# Substitutions in a nanobody against a Mov34/MPN/PAD-1 family protein

The target is a Mov34/MPN/PAD-1 family protein from Gammaproteobacteria.

Target sequence: MPSSSINRFKRLGPQLWELGDGGYLFIEDTVLELIGRYRQHAYSAPEAGGFLAGFYKGLDLHVVNLTVPQSRDRRSRFRFNRLDPKHVHQVTEWYEQSAGEINCLGEWHTHPESSPTPSGIDINGWQLFNKSRCGQRAIFIIAGTENTWTGELQVSL

Starting nanobody, numbered sequentially along the chain: QVQLQESGGGSVQPGGSLTLSCAASGYTSSIRVMGWFRQAPGKENEGVAAINLALDKTTYADSVKGRFTISRDNAKDTVYLRMNSLKPEDTAIYYCASSLVLIPRKGSFKYWGQGTQVTVSS

Folding the sequences together gives this model.
């Protein structure tokens, strides 16, 4: 049975991470700003999340878009379930309108703690997400109240 | 695809006002940024104002700051450029443009209107 490990990316600057295979992850500051608006600073603030979208450029990833919480999503302080079909519809439209250049690159969500780490629920959800992607690389972002975790699942051979 | 239609151009005297409108149609839910650009005779196309529809955040060229205001309809399919205290150097063809991505740079704007003329002269 395959085992999965979490590979946390090393942050090199405000918008730049090292992927660990020679590639880089670059996230537009407007994407980071929009995620930041959902950080769970208030005691009762619910978790938020969505898809990440952008470009595969050789070994590099460039995040230029995201989806945000929608009315059919289920949200609580400790859980975000991306249930609204608008998330998939929006990523599909960006893909079609860009002649296939804008792709879904992964998922993001928030945690109420300052320095977030993936939960078991997160890891299980990411394993299912990766199975649906036909081998396309996916990255994941967790935004805490102060810090941001970025990374991916790696499957050992 | 997205189609953009400008309106509201015309001639005014210095110190006058005009409001430009840009109506978007088609796959408008995909639009992330809308902006106004202008091209004066013999000059390069330059950015005038932009609005990030996801952040409700506006930006302006220094030459128009304090005189021009970009805004949007609550329905999100129309943006406006209110131009006050117009000067002869504001004379140009004004273009509405839109981007599918959260990058407010000219190169990210893939959909453009046909332009509307604004002329400021005595």
């Amino acid at each position: 049975m395959p085992s999965s490990s979490i590979n946390r990316f090393k942050r090199l600057g405000p918008q730049l991470w090292e992927l660990g295979d020679g590639g880089y992850l670059f996230i537009e500051d407007t994407v980071l700003e929009l995620i930041g608006r959902y950080r769970q600073h208030a005691y009762s603030a619910p978790e938020a999340g969505g898809f990440l979208a952008g470009f595969y450029k050789g070994l590099d990833l460039h995040v230029v878009n995201l989806t945000v919480p929608q009315s059919r999503d289920r949200r609580s302080r400790f859980r975000f379930n991306r249930l609204d079909p608008k998330h998939v519809h929006q990523v599909t439209e960006w893909y079609e309108q860009s002649a296939g250049e804008i792709n879904c690159l992964g998922e993001w969500h928030t945690h109420p703690e300052s320095s977030p780490t993936p939960s078991g629920i997160d890891i299980n959800g990411w394993q299912l997400f990766n199975k649906s992607r036909c081998g396309q690389r996916a990255i994941f972002i967790i935004a805490g109240t102060e810090n941001t975790w970025t990374g991916e699942l790696q499957v050992s051979l | 695809q997205v189609q953009l239609q400008e309106s509201g151009g015309g001639s005014v005297q210095p110190g006058g006002s005009l409001t430009l409108s840009c109506a978007a149609s088609g796959y408008t839910s995909s639009i992330r940024v809308m902006g106004w650009f202008r091209q004066a005779p013999g000059k390069e196309n330059e950015g005038v104002a932009a609005i990030n529809l996801a952040l409700d955040k506006t930006t302006y060229a220094d030459s128009v700051k304090g005189r021009f205001t970009i805004s949007r309809d609550n329905a999100k399919d129309t943006v406006y450029l209110r131009m006050n205290s117009l000067k002869p150097e504001d004379t140009a063809i004004y273009y509405c443009a839109s981007s599918l991505v959260l990058i407010p740079r000219k190169g990210s704007f893939k959909y453009w209107g046909q332009g509307t003329q604004v002329t400021v002269s005595s």

All structures and binding outcomes here are computational predictions, and none has been measured.

## Trial 1: L55E

In simulations, the L55E variant is predicted to bind far less favorably than the parent sequence, meaning the best design so far. The binder's Leu55, in CDR2, packs against Thr30, Glu33, Leu34 and Arg37 on a target helix and makes a backbone hydrogen bond to Arg37. Glutamate yields no reliable pose, perhaps because it replaces nonpolar packing with a negative charge near Glu33. Leucine stays.

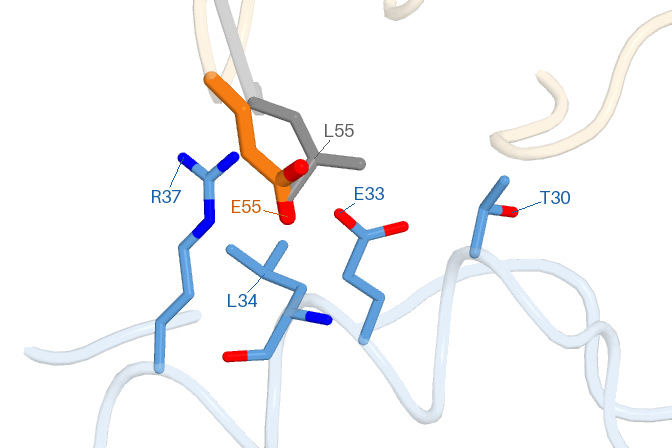
L55E overlaid on the parent's pose near target Thr30, Glu33, Leu34 and Arg37, with the old side chain gray, the new one orange and target residues blue. The close-ups each come from a single predicted structure, whose polar contacts are dashed; a bond that most other predictions lack is treated as absent in the text.

## Trial 2: L102I

The binder is changed by L102I, and a large impairment of binding is predicted. Its CDR3 residue Leu102 rests on target Val31, hydrogen-bonds through the backbone to Thr30, and pairs backbone to backbone with Val64. The variant cannot be placed with confidence. Isoleucine is equally hydrophobic but branches nearer the main chain, so shape probably matters. Leucine is kept.

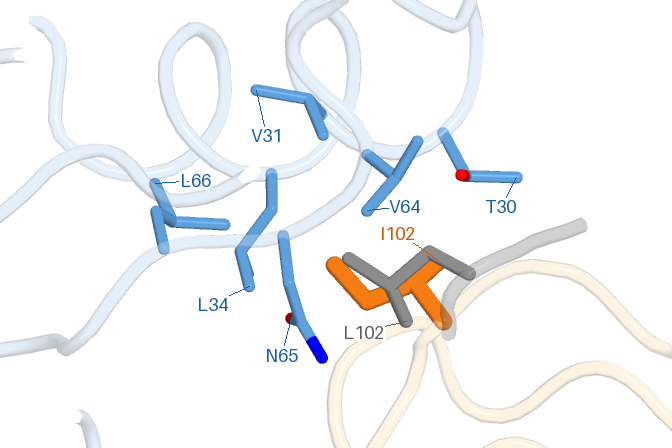
L102I beside target Thr30, Val31, Leu34 and Val64.

## Trial 3: S30Y and R32M

In this binder, S30Y with R32M sharply reduces predicted binding. In CDR1, Ser30 hydrogen-bonds to target Glu93 and, through the backbone, to Trp94. The binder's Arg32 lies against that tryptophan and hydrogen-bonds to the backbone of target Leu66. Tyrosine may be too bulky, and methionine cannot donate arginine's bond, but the variant's uncertain pose cannot be blamed on either alone. Both are dropped.

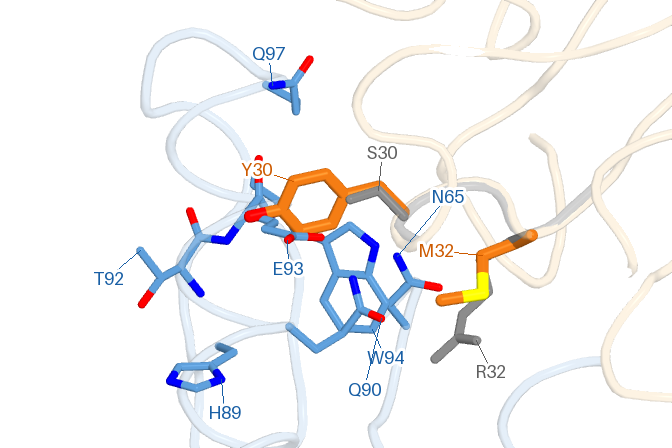
S30Y and R32M overlaid on the parent's pose, near target Asn65, Glu93, Trp94 and Gln97.

## Trial 4: R32I

The R32I variant loses much of its predicted affinity and has no dependable pose. Isoleucine offers a nonpolar surface for target Trp94, but lacks the length and the guanidinium group with which arginine reaches the Leu66 backbone. Hydrophobicity alone seems insufficient, and Arg32 remains.

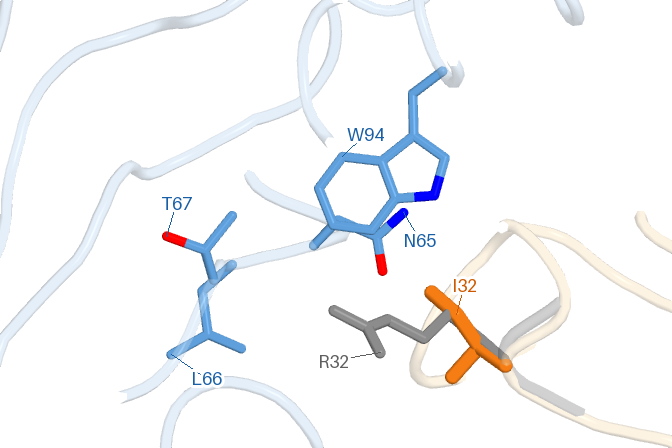
R32I overlaid on the parent's pose, near target Asn65, Leu66, Thr67 and Trp94.

## Trial 5: L55S

Modelled with the target, the L55S variant binds far less favorably than the parent sequence, and its placement is unclear. Serine is too small to cover the target helix from Thr30 to Arg37 as leucine does. Since it is uncharged, lost nonpolar packing is a likelier common cause for both position 55 results than repulsion. The substitution is discarded.

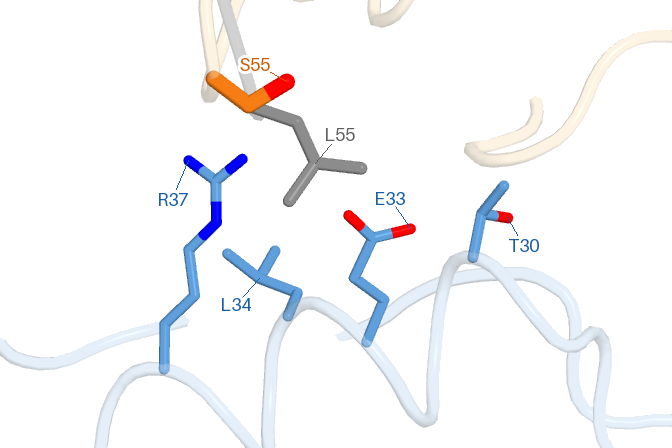
L55S overlaid on the parent's pose, near target Thr30, Glu33, Leu34 and Arg37.

## Trial 6: R32Y and V101P

With R32Y and V101P together, the predicted result is a severe impairment. The binder's Val101 packs between target Val64 and Ile102, and proline could distort CDR3 there. Tyrosine may not reproduce Arg32's bond to the target backbone. No trustworthy pose emerges, the two effects cannot be separated, and neither substitution is retained.

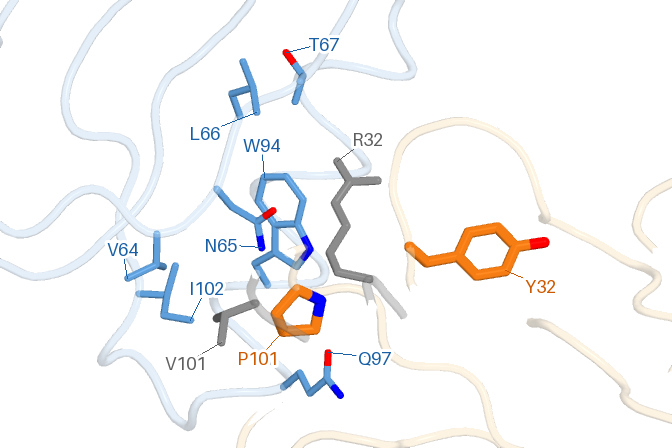
R32Y and V101P near target Val64, Leu66, Trp94 and Ile102.

## Trial 7: A54T

A54T greatly reduces computed binding and leaves the pose uncertain. The binder's Ala54, in CDR2, only grazes target Leu34 and Arg37, so its contacts do not explain the loss. A branched side chain might crowd the site or shift neighboring Leu55. Alanine stays.

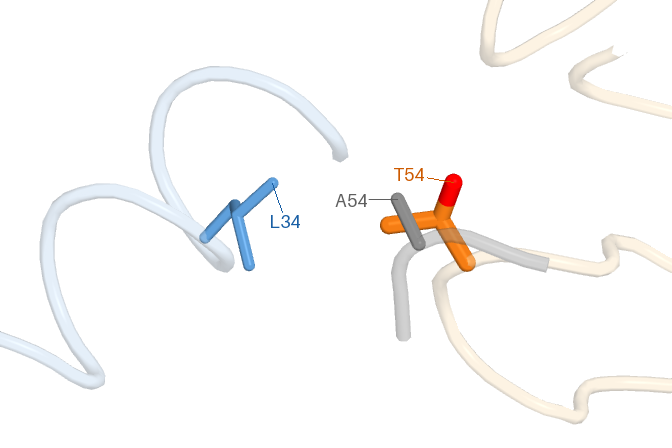
A54T beside target Leu34.

## Trial 8: R32V

The R32V variant is predicted to lose a great deal of affinity, with no convincing pose. Valine is shorter still than isoleucine and likewise cannot hydrogen-bond through its side chain to target Leu66. This strengthens the inference that position 32 needs both reach and a donor, so arginine is kept.

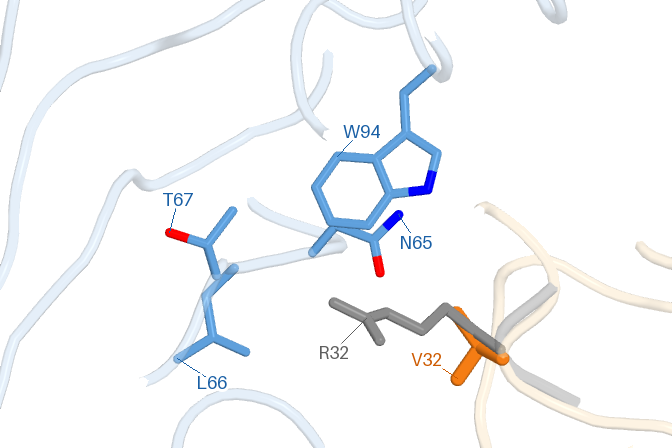
R32V overlaid on the parent's pose, near target Asn65, Leu66, Thr67 and Trp94.

## Trial 9: L102F

In simulations, the L102F variant is expected to bind much less favorably than the parent sequence and settles into no clear position. A rigid ring may not fit against target Val31 while preserving the backbone bonds to Thr30 and Val64. Together with isoleucine, this suggests a site particular to leucine's shape, and Leu102 remains in the binder.

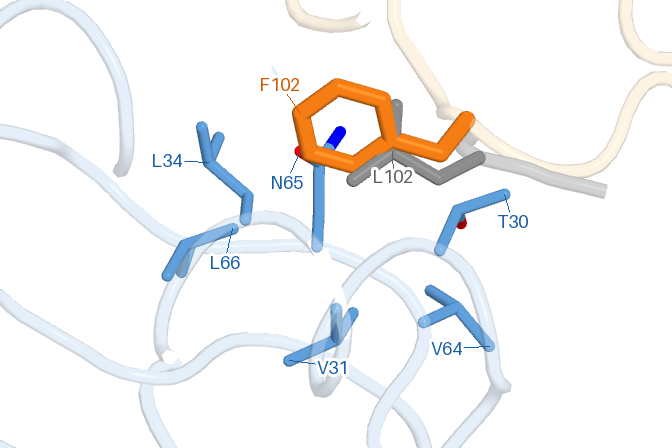
L102F beside target Thr30, Val31, Leu34 and Val64.

## Trial 10: L55E and L100Y

The binder takes L55E and L100Y, and a large predicted impairment follows. Its CDR3 residue Leu100 packs against target Gln97 and forms a backbone hydrogen bond with Asn65. The variant's pose is unresolved, but L55E does as much by itself, so all that can be said of tyrosine is that it brings no rescue. Both are set aside.

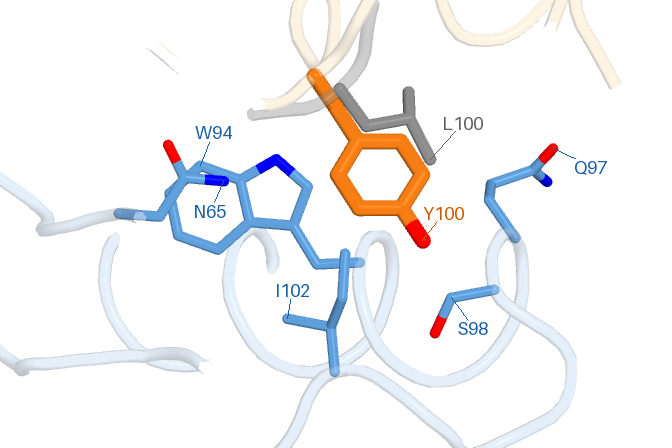
L100Y overlaid on the parent's pose, near target Asn65, Trp94, Gln97 and Ile102.

## Trial 11: L100S and V101L

Together, L100S and V101L strongly reduce modelled binding, leaving no credible pose. Serine removes most of the side chain that meets target Gln97, while leucine adds length beside target Val64 and Ile102. Either could unsettle CDR3, and the parent sequence is unchanged.

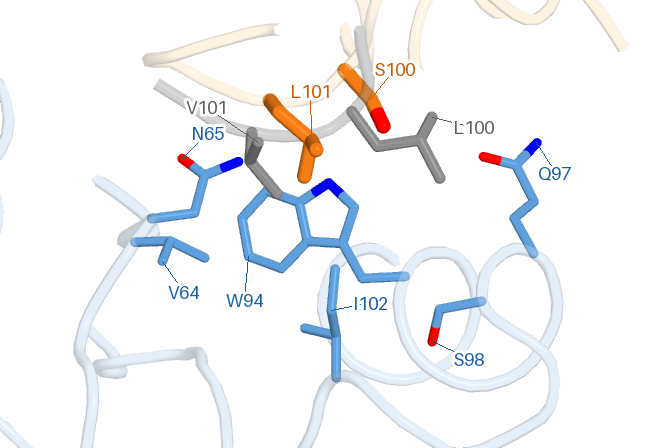
L100S and V101L near target Val64, Asn65, Gln97 and Ile102.

## Trial 12: K57N

The K57N variant loses predicted affinity by a wide margin. The binder's Lys57, in CDR2, forms a salt bridge with target Glu33, which the shorter, neutral asparagine cannot make. With this substitution the complex is poorly defined, suggesting that the charge pair helps anchor the loop. Lysine stays.

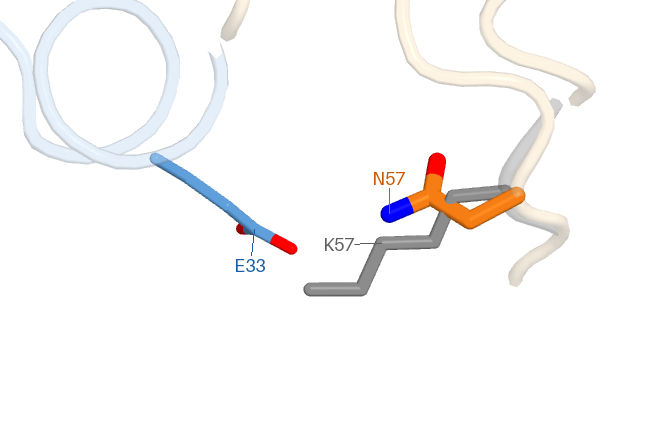
K57N overlaid on the parent's pose, near target Glu33.

## Trial 13: L100A

The L100A variant is computed to bind far less favorably than the parent sequence and lacks a reliable pose. Alanine could in principle keep the backbone bond to target Asn65, but offers little to pack against Gln97. This single substitution suggests that leucine's side chain itself matters, and it is retained.

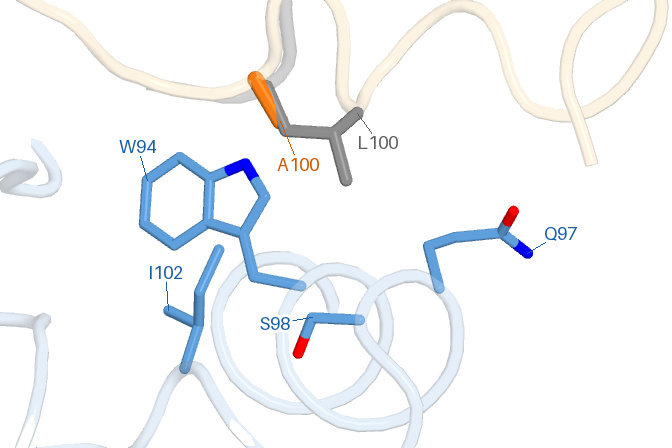
L100A overlaid on the parent's pose, near target Trp94, Gln97, Ser98 and Ile102.

## Trial 14: Y27I

The binder is changed by Y27I, and predicted binding is enhanced. In CDR1, isoleucine packs against target Glu93 and Gln97, as tyrosine does. Elsewhere, the binder's Ser30 gains a hydrogen bond to Gln97 and its Leu100 meets target Ile102, while its Gln1 loses a backbone bond to Gln97. The benefit may come from this slight resettling more than from isoleucine's own contacts. The variant becomes the parent sequence.

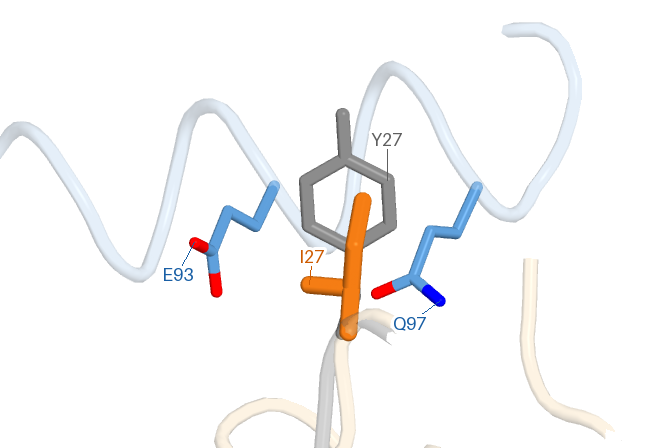
Y27I beside target Glu93 and Gln97.

## Trial 15: I103V

In this binder, I103V does not appreciably alter predicted binding. Valine keeps the CDR3 contacts with target Glu28 and Val64, so isoleucine's extra carbon seems dispensable. The binder's Ser29 gains a backbone hydrogen bond to target Gln90, without evident benefit. The parent sequence keeps Ile103.

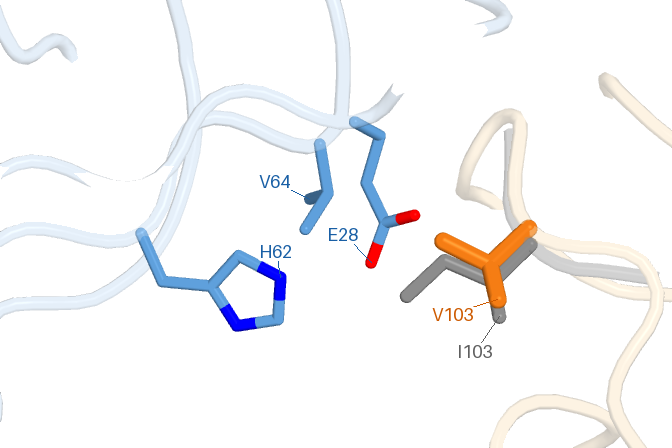
I103V beside target Glu28, His62 and Val64.

## Trial 16: V101T

The V101T variant gains substantially in predicted affinity. Threonine keeps valine's branched shape and its packing on target Val64, but loses the contact with target Ile102. The Ser29 bond to Gln90 appears again, though it brought no gain with I103V. The contacts therefore do not explain the improvement, although a hydroxyl might suit a partly exposed site. This variant is the new parent sequence.

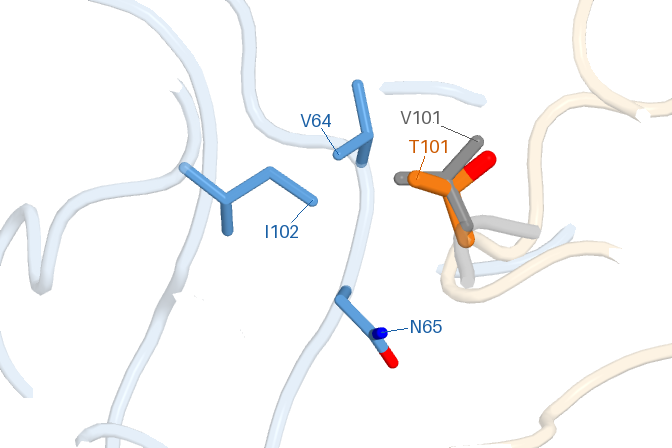
V101T beside target Val64, Asn65 and Ile102.

## Trial 17: I27Y and G107E

In simulations, the variant with I27Y and G107E is predicted to bind more favorably than the parent sequence. The restored tyrosine packs on target Glu93 and Gln97, without the backbone bond to Gln97 that Ile27 makes in the parent. Position 107, in CDR3, has no lasting target contact as glycine or glutamate. Glutamate might act through loop shape or overall charge, but neither substitution can be credited separately. Both are carried forward.

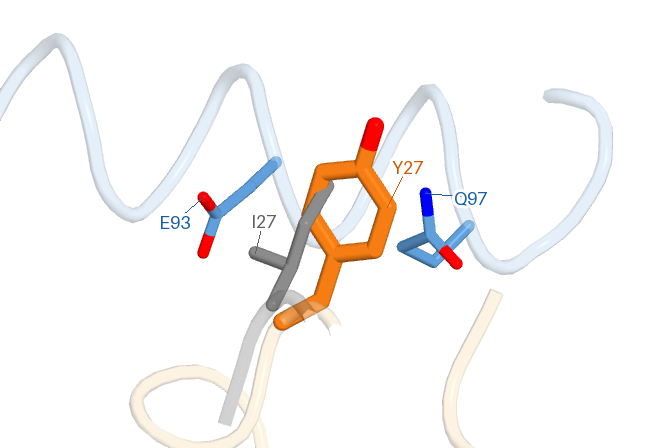
I27Y beside target Glu93 and Gln97.

## The final design

The best design comes from trial 17 and differs from the start only by V101T and G107E. It is predicted to bind far better than the starting nanobody, with a confidently modelled interface.

Final sequence: QVQLQESGGGSVQPGGSLTLSCAASGYTSSIRVMGWFRQAPGKENEGVAAINLALDKTTYADSVKGRFTISRDNAKDTVYLRMNSLKPEDTAIYYCASSLTLIPRKESFKYWGQGTQVTVSS

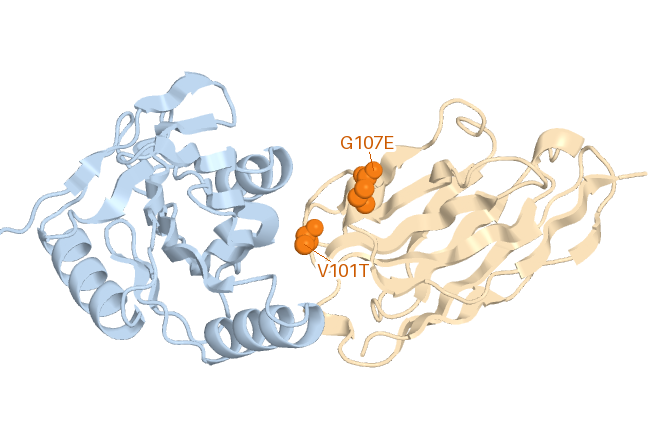
The final complex, with the target pale blue, the binder pale orange and the side chains that differ from the start as orange spheres.

## What this target wants from a binder

On the target helix spanning Thr30 to Arg37, the predictions favor leucines at binder positions 55 and 102, with Lys57 supplying a positive charge for Glu33. Leu102 also pairs its backbone with the target strand at Val64. Nearby, the final model shows a salt bridge from the binder's Arg105 to target Glu28, which no trial tests.

Along the strand and the helix spanning Gln90 to Ser98, they favor a long hydrogen-bond donor at binder position 32, where arginine engages target Asn65, Leu66 and Trp94. The binder's Leu100 provides nonpolar bulk against target Gln97 and Ile102, and its Ser29 and Ser30 offer small polar groups to Glu93. Threonine is preferred to valine at 101. Position 27 accepts tyrosine or isoleucine, and 103 accepts isoleucine or valine. Glu107 accompanies a gain, but its own role is unresolved.

The predictions argue against polar residues at binder position 55, short hydrophobic ones at 32, trimming Leu100 or neutralizing Lys57. Even modest changes of shape, such as threonine at 54 or isoleucine at 102, are expected to weaken binding sharply.